# Editing a minibinder against a pentapeptide repeat-containing protein

The binder covered a surface built from a loop bearing an exposed arginine, a short hydrophobic strand, and a helix ending in two neighbouring aromatic residues. This surface belongs to a pentapeptide repeat-containing protein from Gammaproteobacteria. All structures and binding effects described here were predicted by computation, and none was measured in a laboratory.

Target sequence: MNSADLSKILEEHKVWITSMHESGSRADLCGANLRGANLRDADLRGADLRGANLRDADLRGADLRDADLRGADLRGADLPDLTFVILGEKYFISITNGEYVRAGCQNHTVEEWRKYSKHEIAEMDGRKALKFYPRLLSIIDFYLGAGEWPDWVKNDGEE

Starting binder, 63 residues: QKYKYSKEDLKKKIKYAKKQIKRLEKQLKKFRKKGLEKSEAYDELEQMKFNYERALKNFLKKQ

The predicted pose of the binder on its target:
């Protein structure tokens, strides 16, 4: 992808963000070749980056909150603080700008993740989600620091 | 940003991250010895190692 096309996408995306999604266009960078791209300080909130090649890209200062990074390749990239793509788990996991955590198709703030009821987690992906949820909370604690776990998670471990 | 680490917790996280990086490099060396650098499994292991290297850098910065 050339820099002119990228600049146009990002301009439309900024309008989409500032208009509260009423105008402009969400950045669609799905599968895009962004190897070595200059995305320093880019506003990529809510962008579709699924399957993007972001190898060696400069994302310092970028805002990736609520962006979709499923399948993206970030090896060698300079990422914003507290931003991680975590592989090898039962769900795809990303943490963006220390604020959003994606697990599979579920993308929520850290505060939201720490407050879900058992029913709400079961609604996401049934028994698989229920089994994984304590692991997800452990992952959040590891990368972002210890925080509260819902009582029902702690009590289930006591049986 | 919002979250704080105790010194003890941070030392444990640093030790854990270093352990995972060493484990993943050992696995990556096995793949390279077999000529499997182009496999999807190799790519996943490399990305996992990159993730722990970033985590380690973050933890060391907060020390």
């Amino acid at each position: 992808m050339n820099s002119a096309d990228l600049s146009k996408i990002l301009e439309e995306h900024k309008v989409w963000i500032t208009s509260m999604h009423e105008s402009g266009s969400r950045a669609d960078l799905c599968g895009a070749n962004l190897r070595g791209a200059n995305l320093r300080d880019a506003d990529l909130r809510g962008a579709d980056l699924r399957g993007a090649n972001l190898r060696d890209a400069d994302l310092r200062g970028a805002d990736l909150r609520d962006a979709d990074l499923r399948g993206a390749d970030l090896r060698g990239a300079d990422l914003p603080d507290l931003t991680f793509v975590i592989l090898g788990e039962k769900y795809f996991i990303s943490i963006t700008n220390g604020e959003y955590v994606r697990a599979g198709c579920q993308n929520h703030t850290v505060e939201e993740w720490r407050k879900y009821s058992k029913h709400e987690i079961a609604e996401m992906d049934g028994r698989k989600a229920l089994k994984f949820y304590p692991r997800l909370l452990s992952i959040i604690d590891f990368y972002l620091g210890a925080g509260e776990w819902p009582d029902w998670v702690k009590n289930d471990g006591e049986e | 940003q919002k979250y704080k680490y105790s010194k003890e917790d941070l030392k444990k996280k640093i030790k854990y991250a270093k352990k995972q990086i060493k484990r993943l490099e050992k696995q990556l060396k096995k793949f390279r010895k077999k000529g499997l650098e182009k496999s999807e499994a190799y790519d996943e292991l490399e990305q996992m190692k990159f993730n722990y290297e970033r985590a380690l850098k973050n933890f060391l910065k907060k020390q």

The binder's second helix lay across the target's R75 loop and the F84–L87 strand, reaching as far as F142 and Y143. Its first helix and N-terminal loop met the target around D141–G145. Every residue discussed with a number above 63 belongs to the target, and the rest belong to the binder. Each mutant was compared with the working design, meaning the best design up to that point.

## The R75 loop and the adjoining strand

F50L, in the binder's second helix, was predicted to leave affinity about the same. The phenylalanine had rested against target L74, R75 and G76, whereas leucine reached only R75. Nearby, binder R54 moved its backbone hydrogen bonds from P80 and T83 to L74 and A77. The aromatic ring appeared dispensable, and the starting sequence remained the working design.

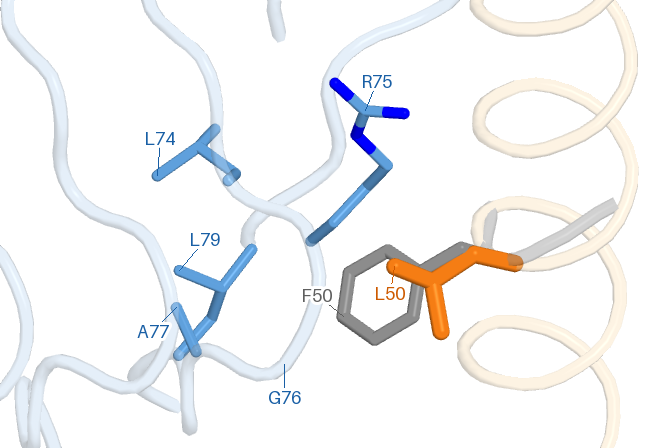
F50L beside target L74, R75 and G76, with the old side chain gray, the new one orange and target residues blue. These views use one predicted model apiece and draw its polar contacts as dashes; the description keeps to bonds found in a majority of the models.

For E46G, on the same helix, no real change in affinity was expected. Glutamate had lain against target R75 and formed a salt bridge with it, while glycine hardly reached it. Exposed salt bridges often contribute little, because water solvates the separated charges well.

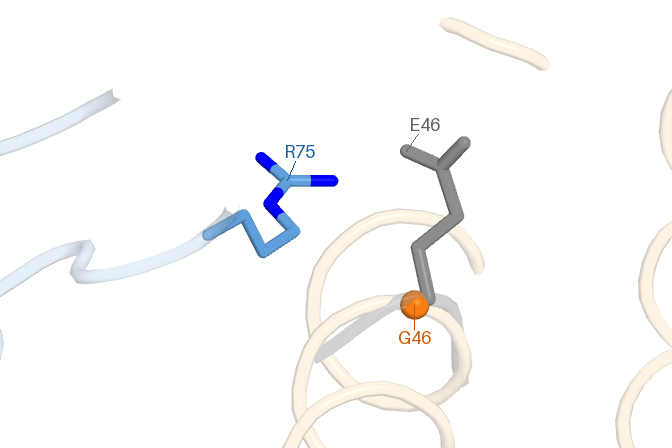
E46G next to target R75.

The E46L mutant was predicted to bind more weakly. Leucine still touched target R75 but could not pair with its charge. Since glycine had been tolerated, the missing salt bridge was an unlikely explanation. A branched hydrophobic group may instead have unsettled its neighbours: binder M48 lost contact with G88, F50 with L74, and R54 with P80.

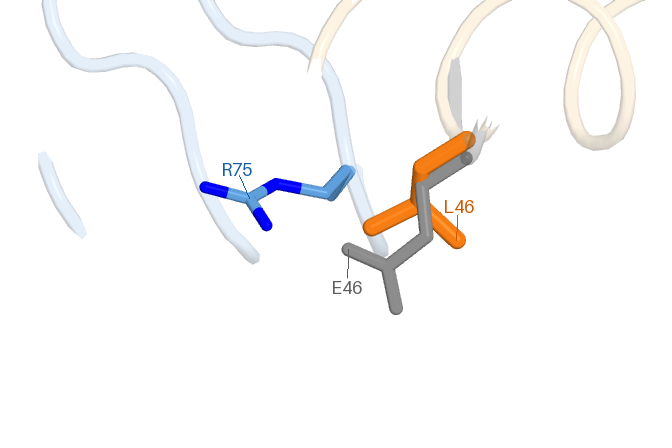
E46L alongside target R75.

R54Y, further along the second helix, was expected to reduce affinity. Arginine had lain against target L79 and F84 while donating hydrogen bonds to the backbone of P80 and T83. Tyrosine kept the packing but bonded to the L79 backbone instead, and binder D43 left R75 and came near the like-charged D73. A flexible side chain with several donors probably suited these carbonyls better than a rigid ring with one hydroxyl.

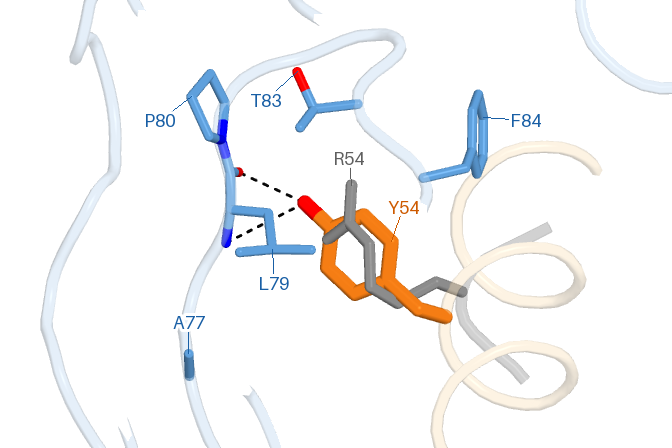
R54Y among target L79, P80, T83 and F84.

## The F142 helix and the edges of the interface

With Y16F, in the first helix, predicted binding was essentially unchanged. Both rings sat against target F142, suggesting that the tyrosine hydroxyl added little.

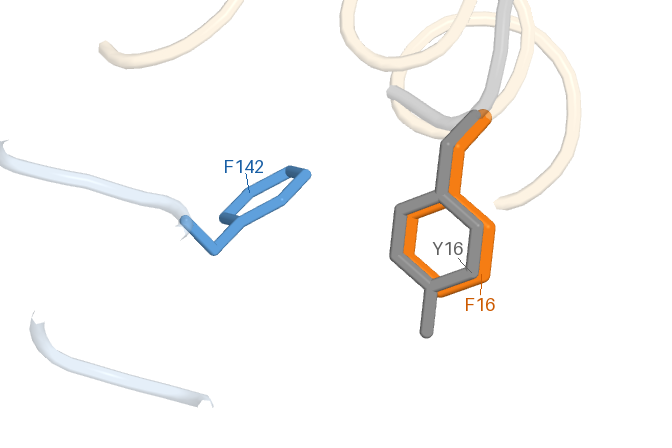
Y16F against target F142.

Y5F, in the N-terminal loop, was also expected to have little effect on affinity. Removing the hydroxyl cost a hydrogen bond to the backbone of target Y143, but the ring stayed against L144 and G145. In this version of the binder, that bond seemed to be worth little.

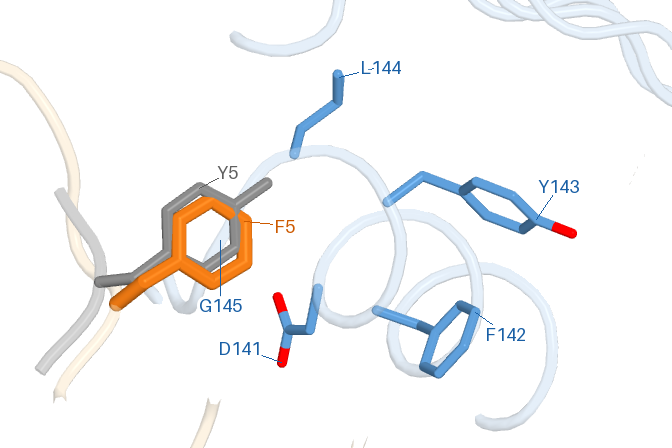
Y5F beside the target stretch from D141 to G145.

The second-helix mutant E44D was predicted to bind about as tightly as the working design. The shorter aspartate kept the contact with target L87 but lost glutamate's hydrogen bond to the G88 backbone. Binder Q47 gained bonds to the backbone of A72 and L74, which may have compensated.

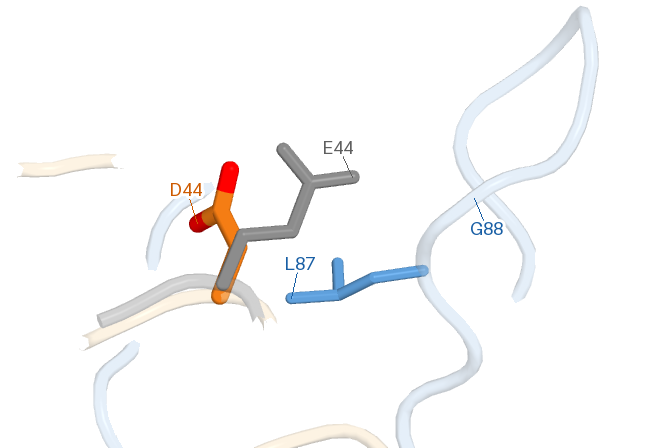
E44D near target L87 and G88.

Y3T made no appreciable difference to predicted affinity. Tyrosine had reached from the N-terminal loop to target V110 and L144, while threonine made no lasting contact. Packing by a loose chain end may yield little, since holding it in place costs conformational freedom.

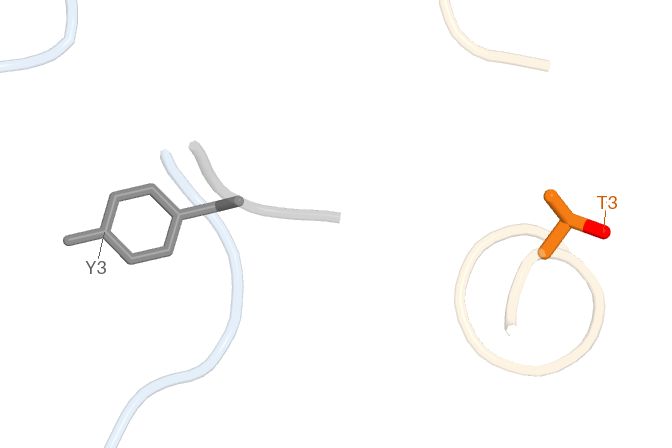
Y3T, with the old binder overlaid on the new pose and no target residue near enough to show.

F59Y, near the end of the second helix, was predicted to bind much more weakly. Like phenylalanine, tyrosine lay against target F142, and it even added a hydrogen bond to that residue's backbone. However, binder K13 lost its bonds to the backbone of D141 and F142, and Y3 left L144. The hydroxyl may have intruded on a closely fitted site, so a new hydrogen bond was no guarantee of a better interface.

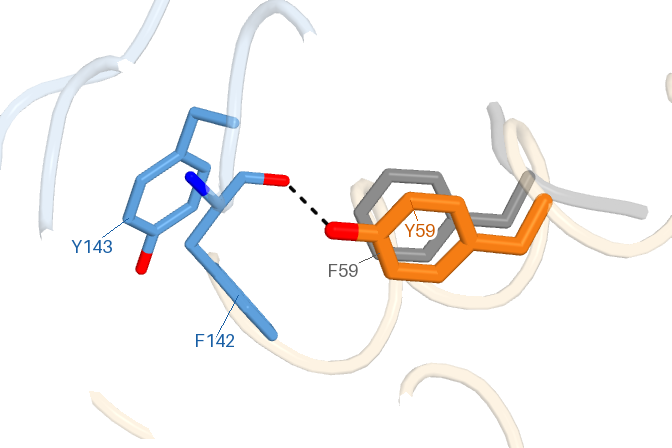
F59Y beside target F142 and Y143.

K13F, in the first helix, was expected to reduce affinity sharply. Lysine had touched target F142 and bonded to the backbone of D141 and F142, whereas phenylalanine could only rest against them. Binder Y52 and A55 gained contact with F142, but F50 lost L74 and R75, and Y3 lost L144. A bulky ring here may have tilted the binder at the expense of more distant contacts.

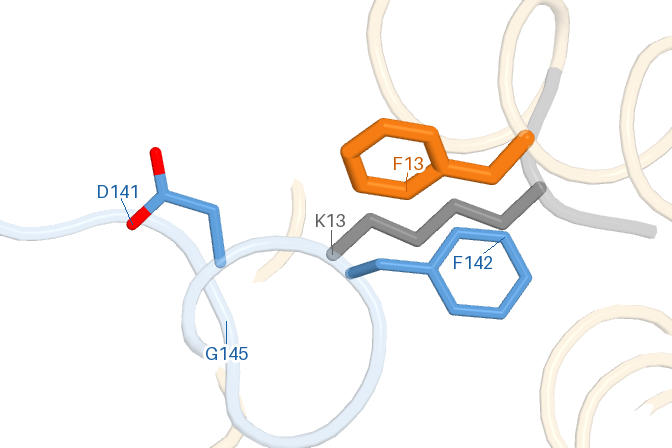
K13F near target D141, F142 and G145.

Predicted affinity held steady with D43G, in the second helix. Glycine gave up aspartate's salt bridge and nearly all its contact with target R75. Binder E44 also lost its bond to G88, while Q47 gained bonds to the backbone of A72 and L74. Either acid facing R75 could therefore be removed singly, although removing both was not tested.

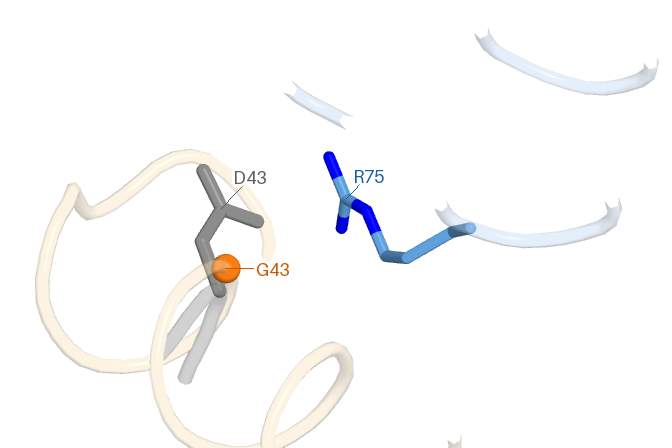
D43G next to target R75.

The F59D mutant was predicted to bind far more weakly. Aspartate made no stable contact where the ring had met target F142, and the binder shifted, losing contacts from Y5 to G145, K13 to D141 and D43 to R75. Together with F59Y, this suggested that the position needed a nonpolar side chain without a polar tip.

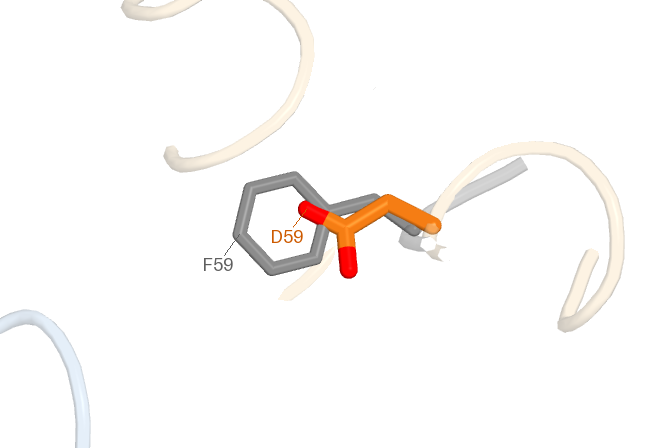
F59D, with the old binder superimposed on the new pose and no target residue close enough to draw.

K13N was expected to enhance affinity. Asparagine stayed against target F142 but gave up lysine's backbone hydrogen bonds, so losing those bonds could not by itself explain K13F. Binder Y5 now touched F142 and gained bonds to the backbone of F142 and L144, although E44 lost its bond to G88. A compact side chain plausibly left room for Y5 to settle in, which neither lysine nor phenylalanine had done. This mutant became the working design.

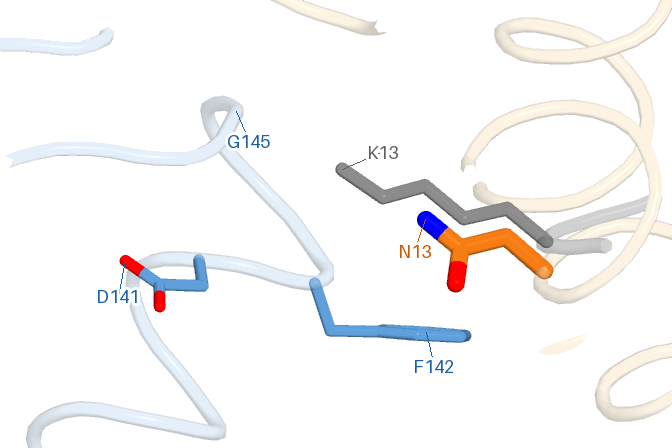
K13N near target D141, F142 and G145.

## The second helix and the central strand

Adding E40K to the new working design left expected affinity much as it was. Neither glutamate nor lysine held a steady contact with the target, which probably explained why reversing the charge mattered so little. Binder E44 regained its bond to the G88 backbone without evident benefit, and the edit was not kept.

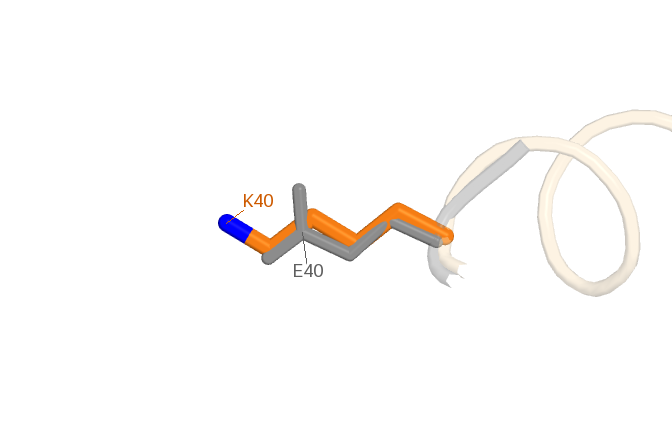
E40K, with no target residue near enough to appear.

The N51T mutant was predicted to bind more tightly. Both side chains sat against target F84 and Y143, but threonine exchanged asparagine's hydrogen bond to Y143 for one to the V85 backbone. Binder Q47 also gained a bond to the L74 backbone and lost contact with D73.

Asparagine had reached V85 in several mutants with weaker predicted binding, so that bond alone was probably not the reason. Threonine may have fitted better because it offered both a hydroxyl for the strand and a methyl group for the aromatic surroundings. The working design now carried K13N+N51T.

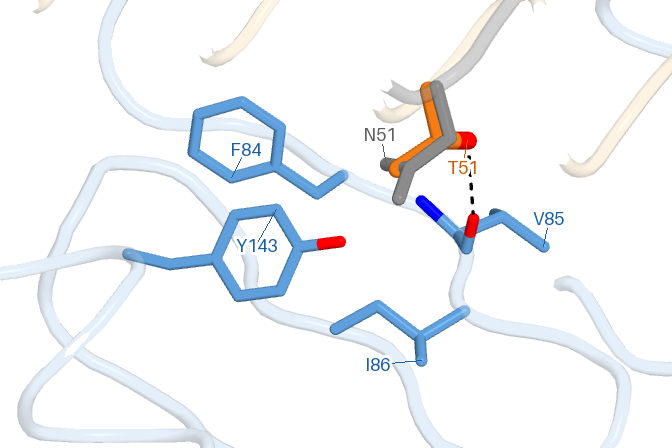
N51T among target F84, V85, I86 and Y143.

## The binder's N-terminal loop and first helix

Y3H was predicted to bind about as well as this working design. By this stage, tyrosine lay against target V110, R114 and G145–G147. Histidine instead touched L144 and bonded to its backbone, apparently an even trade.

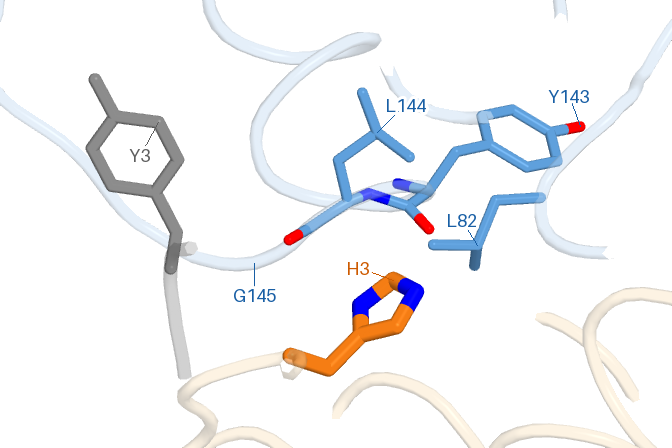
Y3H near target L82 and Y143–G145, with the old binder overlaid on the new pose.

A17M, in the first helix, was expected to reduce affinity. Alanine had only grazed target F142, and methionine made fuller contact with it. Yet binder Y52 lost its own contact with F142 and M48 left G88, although F50 gained L79. The longer side chain seemed to compete for space that was already in use.

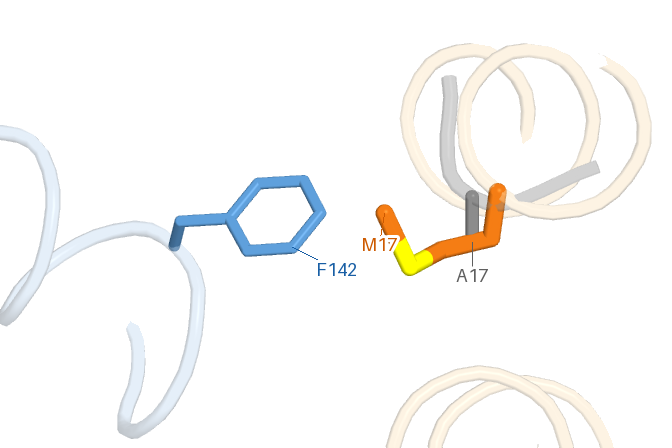
A17M against target F142.

For Y3F, the prediction was again little change in affinity. Phenylalanine rested on target L82 and L144 in place of tyrosine's contacts with V110, R114 and G145–G147. Threonine, histidine and phenylalanine had all been tolerated despite their different contacts, suggesting that this position was not an anchor.

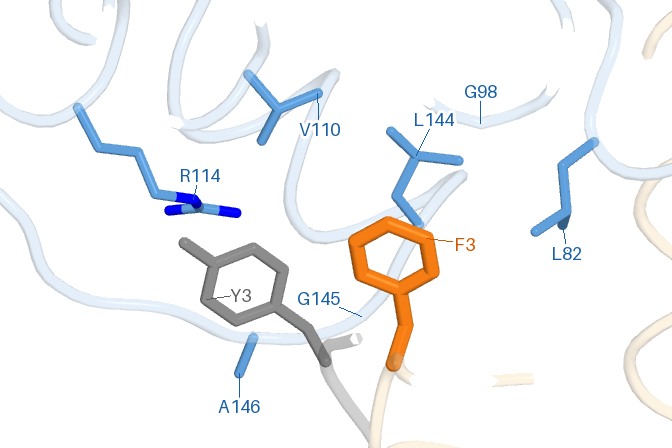
Y3F amid target L82, V110, R114 and L144–A146.

K4Q, also in the N-terminal loop, had no notable effect on predicted affinity. Lysine and glutamine each only brushed target G145 and A146, so the charge had little to act on. The working design stayed as it was.

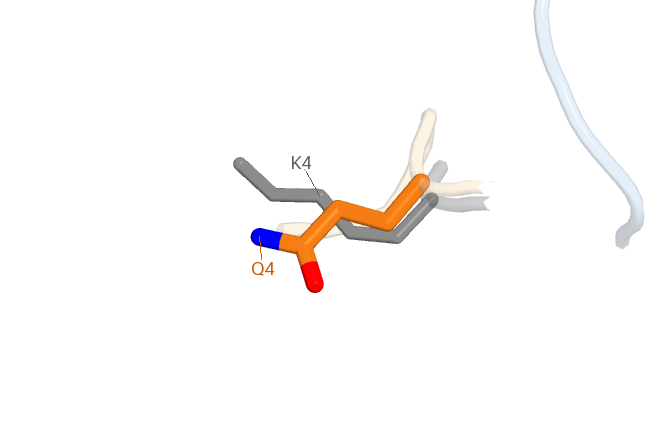
K4Q, with no target residue close enough to be shown.

## What the target wants from a binder

The best design overall was K13N+N51T. It was predicted to bind far more tightly than the starting binder, and its interface was modelled with confidence.

Final sequence: QKYKYSKEDLKKNIKYAKKQIKRLEKQLKKFRKKGLEKSEAYDELEQMKFTYERALKNFLKKQ

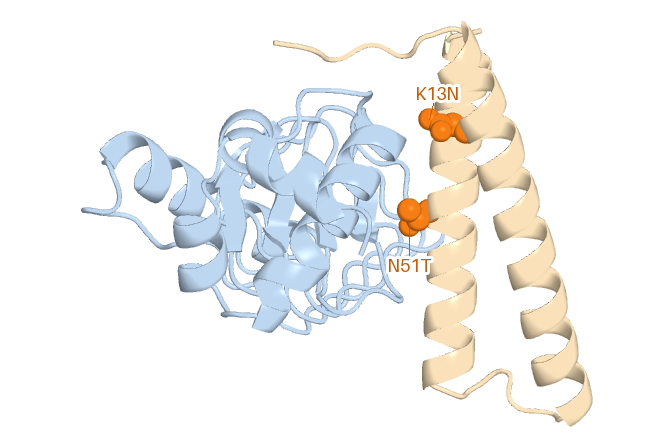
The whole final complex, with the target pale blue, the binder pale orange and side chains that differ from the start shown as orange spheres.

The predictions favored a close, uncrowded fit around target F142 and Y143. On the binder, that meant a nonpolar phenylalanine at 59, a compact asparagine at 13 and a small alanine at 17. Rings at 5 and 16 completed this patch. Each could lose its hydroxyl in the starting design, but Y5F was not retested after K13N extended the hydrogen bonding of Y5.

Along the strand and its preceding loop, the predictions favored small side chains or flexible donors able to meet the target's backbone: threonine at 51 bonding to V85, and arginine at 54 bonding to P80 and T83. The salt bridges to R75 were individually dispensable, and positions 3, 4, 40, 44 and 50 tolerated the edits tried.

The changes to avoid, according to the predictions, were a hydroxyl or an acid at 59, added bulk at 13 or 17, tyrosine at 54 and leucine at 46. Several of these made a new local contact while others were lost elsewhere, so each edit had to be judged across the whole interface.